Antibody Fv designs against a bacterial plasmid stabilization protein

The surface covered by this Fv took in the target's N-terminus, one face of a helix with the loop that follows it, and a nearby patch of strands and loops. All structures and binding outcomes here were computed, and none came from an assay.

Target sequence: MAQVRITDWCKSQKIPRLPTAMLPGFLKKLELLASDPFYGKPLRRDLARYRSVRLGRYRIVYRYQAETDTVWIVTVGIRKAGSRQDVYRELGRLLGGS

Starting Fv: VH: EVQLVQSGAEVKKPGASVKVSCKASGFTYLFSTFHWVRQRPGQGLEWIGWIIIYSGRTMFDPKFQGKARITVDASISTAYLELSRLRSDDTAVYYCSRGLLNYWGQGTLVTVSS VL: AVVMTQTPLSLPVTLGQPASISCKSSQSLLDSGGNLLVNWFQQRPGQSPKRLIYLGSDRLSGVPDRFSGSGSGTDFTLKISRVEAEDLGVYYCWQVLRGRITFGQGTKLEIK

Backbone model:
């Protein structure tokens, strides 16, 4: 079982934008990741070190840091393929893209 | 640094119960877990179960369901394993662990003999 | 439940020589990204277990590169390229699925 932490960026930029109604489900998903850090689906290509878990139309994006036994929640956002607001496209831009 | 300090060795008769404690230091995170794992003499590791500190939710290996009880007192960062209806083959070292089995206590020997 | 089966259970070795330990799972531990969800412990005599390998092949910090993990779906291998005295002890493969943990029986690495 890993500990679950939220990055400062996600805490300041994404958590406040999550609808209040989604908070109970969000916390249940974090509990799930504490019990099974590899439950989420691995992302592809340049995002391969990240995994995601579904929360309705949202995706919780995280990675497991073995050195500290920590699941880091790096972002939460809507999955909308092809959109600039898509959670995975935003993550790619956050990581410096290219 | 994370430290896990377990209670001392126990000697029990068959049919009795035992309660082992595991006190953690250096953790303050919302979603953290305690695991219990045992190792019988000369044998391998057996996962007993876990408890999530925040919610108190537990999960057990089926062979310990109904035999093991895991609780936590979050105010003192201490987890407990209680085993009931002890048998001689419950003689083992009982470990607590935190994380994905990354931090381990020193172990507690429980001896069950008539 | 996922059953993890190790072979051999006892592995006599000569220091400086390679060692290889096999582990088999009762179901595939391959995820949709091709990662192997198998882990390895080392337990030295008189000590608690220590994590060595996660995700099939990734070494934990401080683990010497003489340790390597590999495998496919249900068959996994831990290799030590040159056994040192500090490597003696018991090695366990293990996995987590839906929050449940299972261990292999252990392989005791000991001097011939």
């Amino acid at each position: 079982m890993a500990q679950v932490r939220i990055t400062d960026w996600c805490k300041s930029q994404k958590i406040p934008r999550l609808p209040t109604a989604m908070l109970p489900g969000f916390l249940k998903k974090l509990e799930l990741l504490a019990s099974d850090p590899f439950y989420g689906k691995p992302l592809r290509r340049d995002l391969a070190r990240y995994r995601s878990v579904r929360l309705g139309r949202y995706r919780i994006v995280y990675r497991y840091q073995a050195e500290t036994d920590t699941v880091w929640i790096v972002t939460v956002g809507i999955r909308k393929a092809g959109s600039r607001q898509d959670v995975y496209r935003e993550l790619g831009r956050l990581l410096g893209g290219s | 640094e994370v430290q896990l300090v377990q209670s001392g060795a126990e000697v029990k008769k068959p049919g009795a119960s035992v309660k082992v404690s595991c006190k953690a230091s250096g953790f303050t995170y919302l979603f953290s877990t305690f695991h219990w794992v045992r190792q019988r003499p000369g044998q391998g590791l057996e996962w007993i179960g876990w408890i999530i500190i925040y919610s108190g939710r537990t999960m057990f290996d089926p062979k310990f369901q109904g035999k093991a009880r895991i609780t936590v007192d979050a105010s003192i960062s201490t987890a407990y394993l209680e085993l009931s209806r002890l048998r001689s083959d419950d003689t083992a070292v009982y470990y607590c662990s935190r994380g994905l089995l990354n931090y381990w206590g020193q172990g507690t020997l429980v001896t069950v003999s008539s | 439940a996922v059953v993890m089966t190790q072979t051999p259970l006892s592995l006599p070795v000569t220091l400086g020589q390679p060692a290889s330990i096999s582990c088999k799972s009762s179901q595939s531990l391959l995820d949709s990204g091709g990662n192997l969800l198998v882990n390895w412990f080392q337990q030295r005599p008189g000590q608690s277990p220590k994590r060595l390998i996660y995700l099939g092949s990734d070494r934990l910090s401080g683990v010497p590169d003489r340790f390597s993990g590999s495998g496919s779906g249900t068959d996994f291998t831990l290799k030590i390229s040159r056994v040192e005295a500090e490597d003696l002890g018991v090695y366990y493969c293990w996995q987590v699925l839906r929050g449940r943990i299972t261990f292999g029986q252990g392989t005791k690495l000991e001097i011939k």

Numbering is sequential along each chain. Antibody residues carry the prefix VH or VL, and residues without a prefix belong to the target.

At the start, VH CDR-H1 lay along target Q3 to R5 and reached L27 and L30, while CDR-H2 faced the helix at E31 and S35. CDR-H3 met M1, P37 and D69, and VL covered F38, P42, R51, Y64 and A66. Each mutant was made from, and compared with, the working design, meaning the best one up to that point.

Mutant 1. VH Y54R + VL V96Q was compared with the starting design, and its predicted binding was much better. In CDR-H2, VH Y54 had made no lasting contact, whereas arginine lay against target L27 and E31 and formed a salt bridge with E31. Its long stem and positive tip suited a leucine beside an acid. In CDR-L3, VL V96 had grazed S35 and D36, while glutamine reached F38. Either replacement could have driven the gain, and both entered the working design.

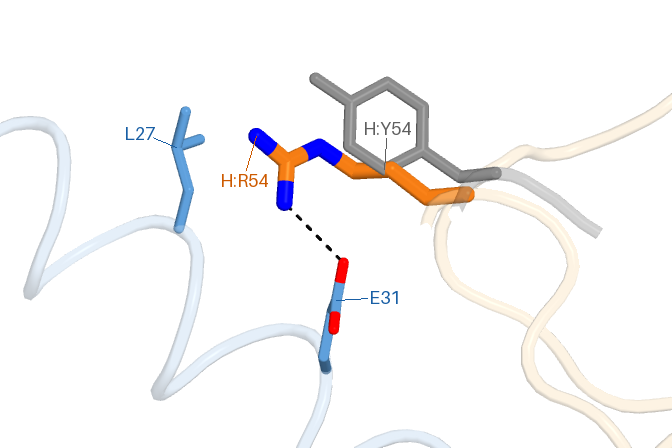
VH Y54R beside target L27 and E31, with the old side chain in gray, the new one in orange and target residues in blue. Here and below, any dashes link polar atoms that lie close in one sampled model; the text counts only contacts that most of the models share.

Mutant 2. The computed binding call for VH Y29F + G99M + L101F was a gain. In CDR-H3, VH G99 had only skimmed the target, but methionine met Q3, A34, P37 and D69, plausibly filling space that glycine left empty. VH F101 made a backbone hydrogen bond to D69 where leucine had had no stable contact. In CDR-H1, VH F29 gave up the tyrosine's contact with R5 and only brushed Q3. The contributions could not be separated, and all three were carried forward.

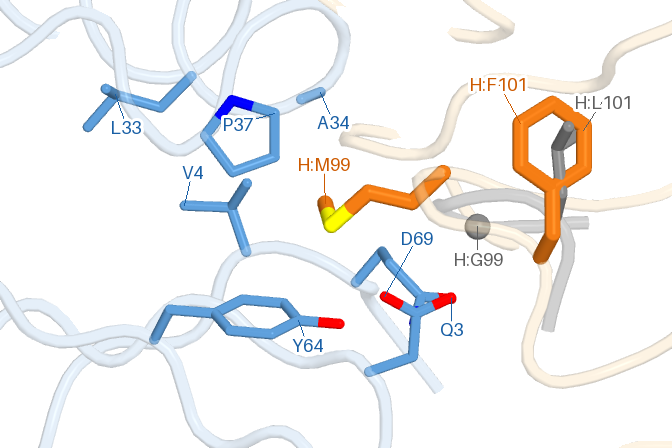
VH G99M and L101F among target residues including Q3, A34, P37 and D69.

Mutant 3. Introduced into the working design, VH L100F + Y103N + VL G99A severely compromised predicted affinity. VH L100 had nestled against target P37, F38 and Y64, while VH Y103 lay loosely by E67 to D69 and VL G99 by S35 and D36. The mutant could not be placed reliably on the target. Crowding by phenylalanine or alanine was possible, but the cause remained unknown.

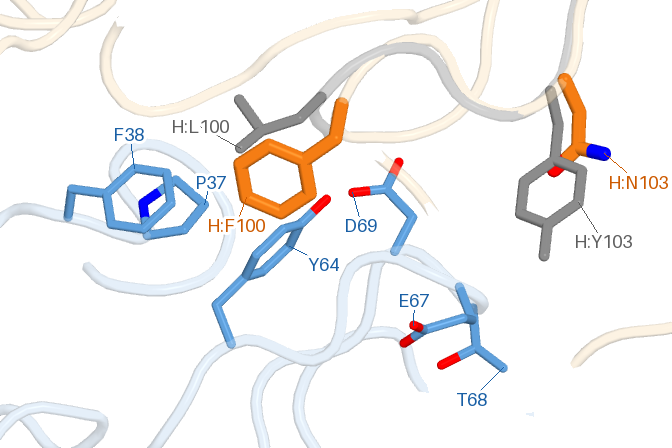
VH L100F and Y103N, overlaid on the earlier design's pose, near target P37, F38, Y64 and E67 to D69.

Mutant 4. Introducing VL S32N brought a decline in modelled binding. Serine and asparagine at this CDR-L1 position both merely grazed target K41 and P42, and VH R98 gained contact with Q3. The contacts did not explain the loss, and serine stayed.

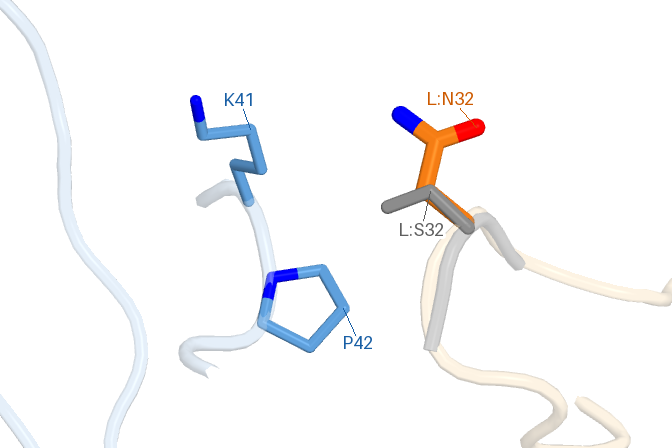
VL S32N beside target K41 and P42.

Mutant 5. As far as predicted binding went, VH S32H was detrimental. Serine in CDR-H1 had sat lightly by target A2, Q3 and A34, and histidine pressed against Q3. VH R98 gained a hydrogen bond to the D69 backbone, but VH S55 lost its bond to E31 and VL Y54 its contact with Y64. The larger ring may have nudged the rest of the interface out of place, and it was not kept.

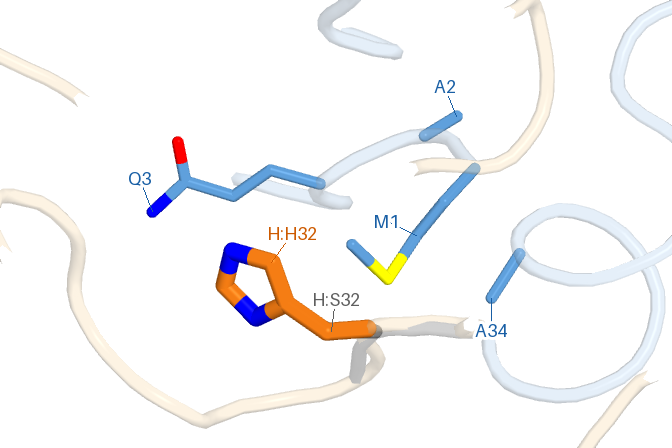
VH S32H near target M1, A2, Q3 and A34.

Mutant 6. VH I52L was set against the working design, and its binding was predicted to be better. Both isomers rested against target E31. With leucine, the nearby VH S55 added a hydrogen bond from its backbone to E31, while VH T33 lost one to the A34 backbone. Moving the side-chain branch outward may have let CDR-H2 settle more closely around the glutamate. The replacement joined the working design.

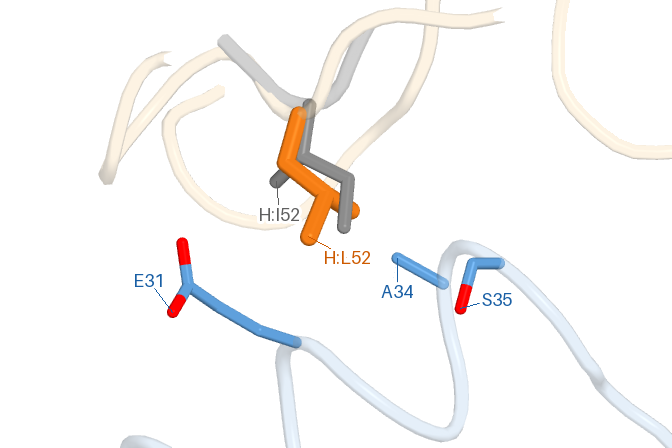
VH I52L beside target E31, A34 and S35.

Mutant 7. The predicted call for VL L55W was a large loss. Leucine in CDR-L2 had touched target F38, while tryptophan also reached R49, Y64 and A66. However, the Fv shifted on the target, and despite new contacts elsewhere, VH S32 and VH R98 lost their hold on A2 and VH T33 left A34. The indole was probably too bulky to fit without displacing VH, so leucine remained.

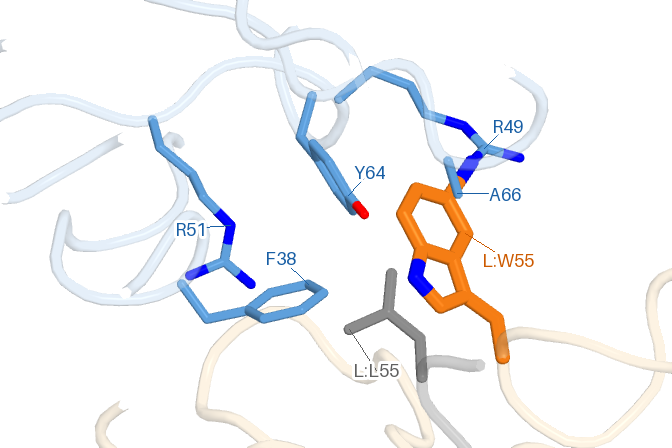
VL L55W among target F38, R49, R51, Y64 and A66.

Mutant 8. VH F29T + W50R gave a sharply reduced predicted affinity. Threonine kept the phenylalanine's contact with target Q3 and added a hydrogen bond to the V4 backbone. In CDR-H2, VH W50 had rested against S35, which arginine scarcely reached. Losing either aromatic surface could have outweighed the new polar contacts, which included a salt bridge from VL R51 to D69. Neither replacement was retained.

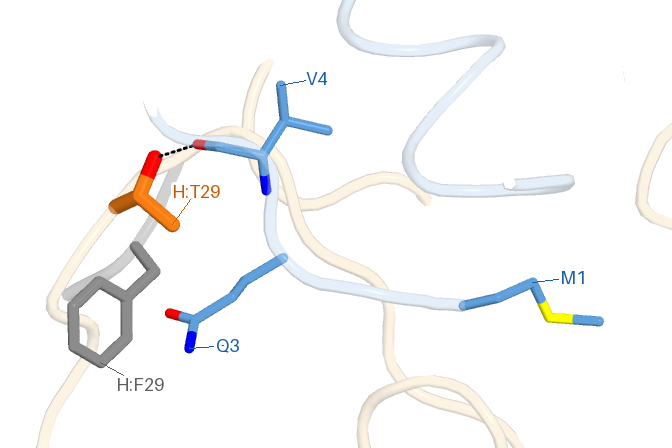
VH F29T near target M1, Q3 and V4.

Mutant 9. With VL Q96M + G99Y came a steep decline in computed binding. Both original CDR-L3 residues had made only light contact, VL Q96 with target D36 and F38 and VL G99 with S35 and D36. No dependable binding arrangement emerged. As in mutant 3, the glycine had been replaced, suggesting little room there, although neither mutant tested this alone.

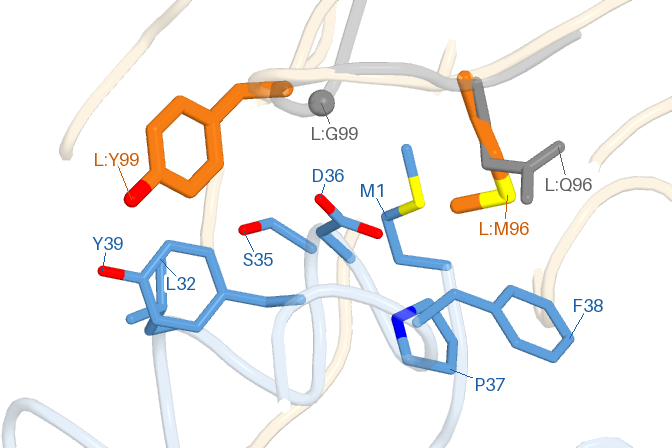
VL G99Y and Q96M near target residues including S35, D36, P37 and F38.

Mutant 10. For predicted binding, VH T33N was neutral. Threonine in CDR-H1 had lain against target A34 and S35, and asparagine touched them only faintly. That close fit apparently contributed little, and the working design kept threonine.

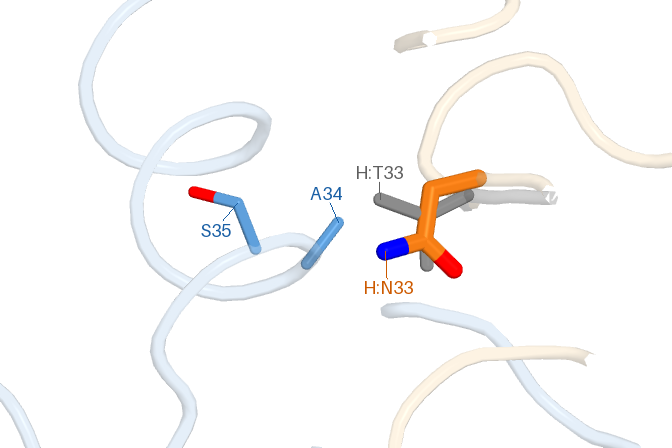
VH T33N beside target A34 and S35.

Mutant 11. VL R98N was compared with the working design, and its modelled binding was about equivalent. Arginine and asparagine in CDR-L3 both just brushed target D36. The arginine had formed no salt bridge with this acid, which may explain why its charge was dispensable. The replacement was not adopted.

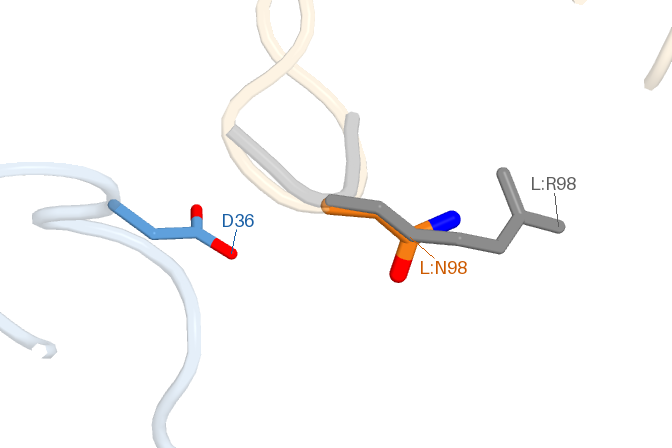
VL R98N beside target D36.

Mutant 12. The computed call for VH F29I + F31L + M99R was a heavy loss. Isoleucine loosened the contact with target Q3. VH L31 kept the backbone pairing with V4 and still met L30 and E31, but no longer reached L27. VH R99 touched Q3 and D69, giving up the methionine's contacts with A2 and A34, and VH S32 and VH R98 also released A2. Poorer nonpolar packing was a plausible cause, though no single replacement could be blamed.

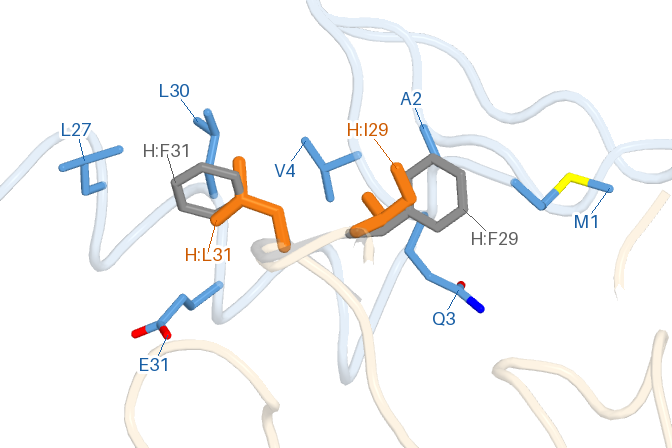
VH F31L and F29I near target M1 to V4, L27, L30 and E31.

Mutant 13. Introduced together, VH F29Y + R54Y greatly weakened predicted affinity. Both restored starting residues. VH Y29 still met target Q3, but VH Y54 only skimmed L27 and E31 and could not replace the salt bridge. VH S32 also lost A2 and Q3. The result was consistent with a useful role for the arginine without isolating it, and the working design stood.

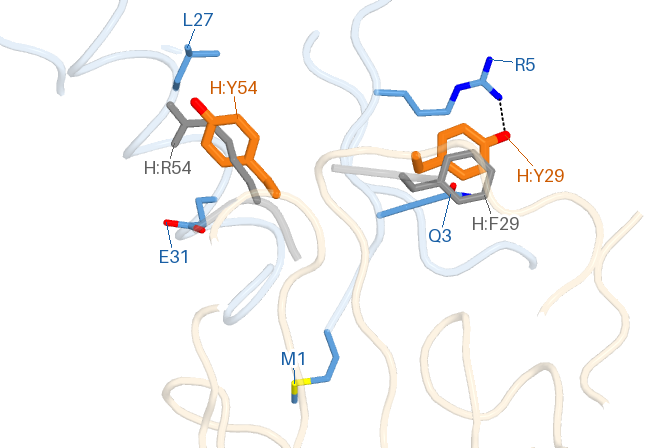
VH R54Y and F29Y with target M1, Q3, R5, L27 and E31.

Mutant 14. Introducing VH S55G + VL S61L + Q96K produced a large drop in predicted binding. VH S55 had hydrogen-bonded to target E31 through both side chain and backbone, while VL S61 had lightly touched E67 and VL Q96 had grazed D36 and F38. The mutant's position on the target was too uncertain to read new contacts. Glycine necessarily removed the hydroxyl serving E31, but either VL replacement might also have mattered.

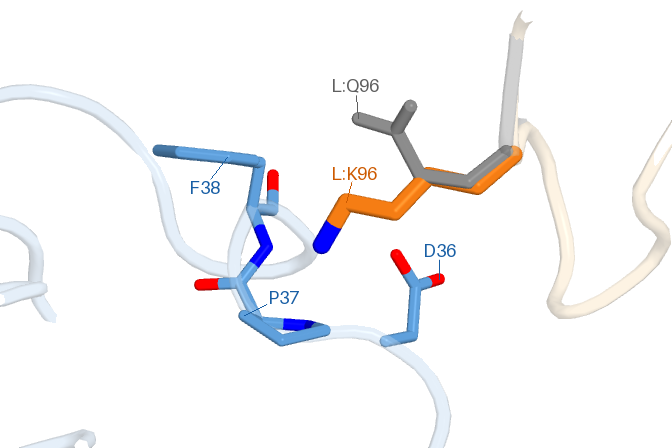
VL Q96K, overlaid on the earlier design's pose, near target D36, P37 and F38.

Mutant 15. In terms of modelled binding, VH F29Y + M99N was strongly detrimental. Tyrosine kept target Q3 and added a hydrogen bond to R5. Asparagine bonded to the M1 and T68 backbones and touched Q3 and D69, but gave up the methionine's contacts with A2 and A34. Neighboring VH residues likewise gained M1 and lost A2. The extra hydrogen bonds apparently did not compensate for this altered grip on the N-terminus.

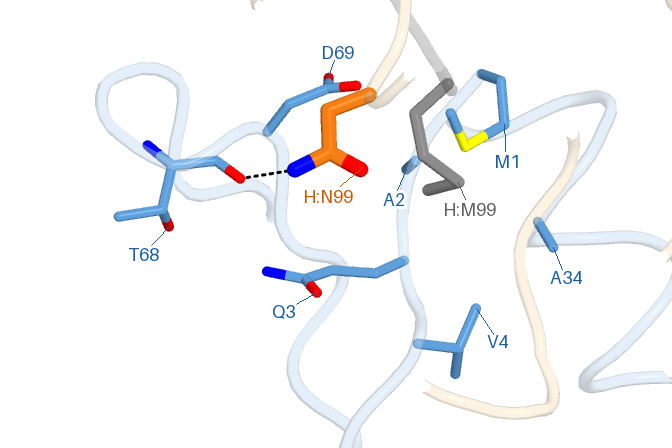
VH M99N among target M1 to V4, A34, T68 and D69.

Mutant 16. VH N102S was weighed against the working design, and its predicted binding was worse. Asparagine in CDR-H3 had hydrogen-bonded to the backbone of target A66 and E67 while lying against D69. Serine bonded to D69 instead, and VH M99 lost A34. The shorter side chain probably could not reach the loop backbone, and a new salt bridge from VL R51 to D69 did not rescue it. Asparagine stayed.

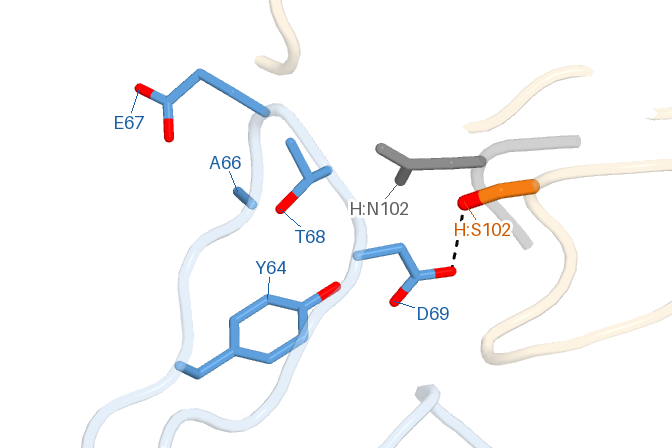
VH N102S near target Y64 and A66 to D69.

Mutant 17. The predicted call for VH R54Y + M99N + L100M was a loss. Tyrosine touched target E31 but gave up L27 and the salt bridge. Asparagine touched A2 and bonded to its backbone, leaving Q3 and A34, while other VH residues released A2. VH M100 preserved the leucine's contacts with P37, F38, Y64 and D69, making the first two replacements the likelier causes. None was kept.

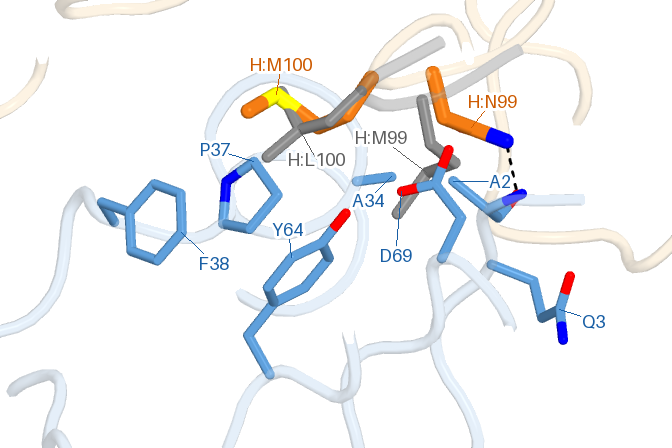
VH M99N and L100M among target A2, Q3, A34, P37, F38, Y64 and D69.

The best design overall was mutant 6, which carried VH Y29F + I52L + Y54R + G99M + L101F and VL V96Q. It was predicted to bind much better than the start, with a confidently modelled interface.

Final Fv: VH: EVQLVQSGAEVKKPGASVKVSCKASGFTFLFSTFHWVRQRPGQGLEWIGWILIRSGRTMFDPKFQGKARITVDASISTAYLELSRLRSDDTAVYYCSRMLFNYWGQGTLVTVSS VL: AVVMTQTPLSLPVTLGQPASISCKSSQSLLDSGGNLLVNWFQQRPGQSPKRLIYLGSDRLSGVPDRFSGSGSGTDFTLKISRVEAEDLGVYYCWQQLRGRITFGQGTKLEIK

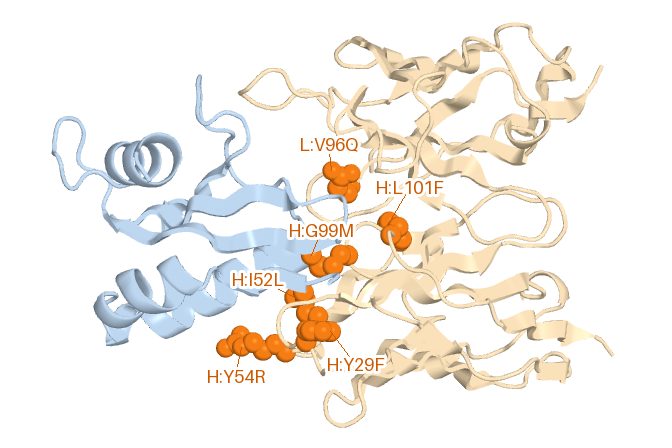
The whole final complex, with the target in pale blue, the Fv in pale orange and side chains that differ from the start as orange spheres.

The predictions favored surrounding target E31 with a positive charge at VH 54, a hydroxyl at VH 55 and leucine at VH 52. Along the N-terminus they favored phenylalanine at VH 31, pairing with the V4 backbone and reaching L27 and L30, a small serine at VH 32, and methionine at VH 99 spanning A2, Q3 and A34. Phenylalanine at VH 29 and tryptophan at VH 50 also seemed worth keeping. Of these positions, only VH 32 and VH 52 were tested alone.

On the other side, the favored design covered P37, F38 and Y64 with leucine at VH 100, supported at F38 by VL L37 and VL L55. VH N102 bonded to the A66 and E67 backbone, and the backbones of VH L100 and VH F101 bonded to D69. VL D31 and VL D58, neither of which was varied, formed salt bridges with target R51 and R49.

VH 33 and VL 98 each tolerated asparagine. The predictions argued against bulk at VH 32 or VL 55, asparagine at VL 32 and serine at VH 102. Less certainly, they disfavored polar residues at VH 99 and replacing VL Q96 or VL G99. Added contacts repeatedly failed to improve predicted binding when existing ones around A2, A34 or E31 were lost.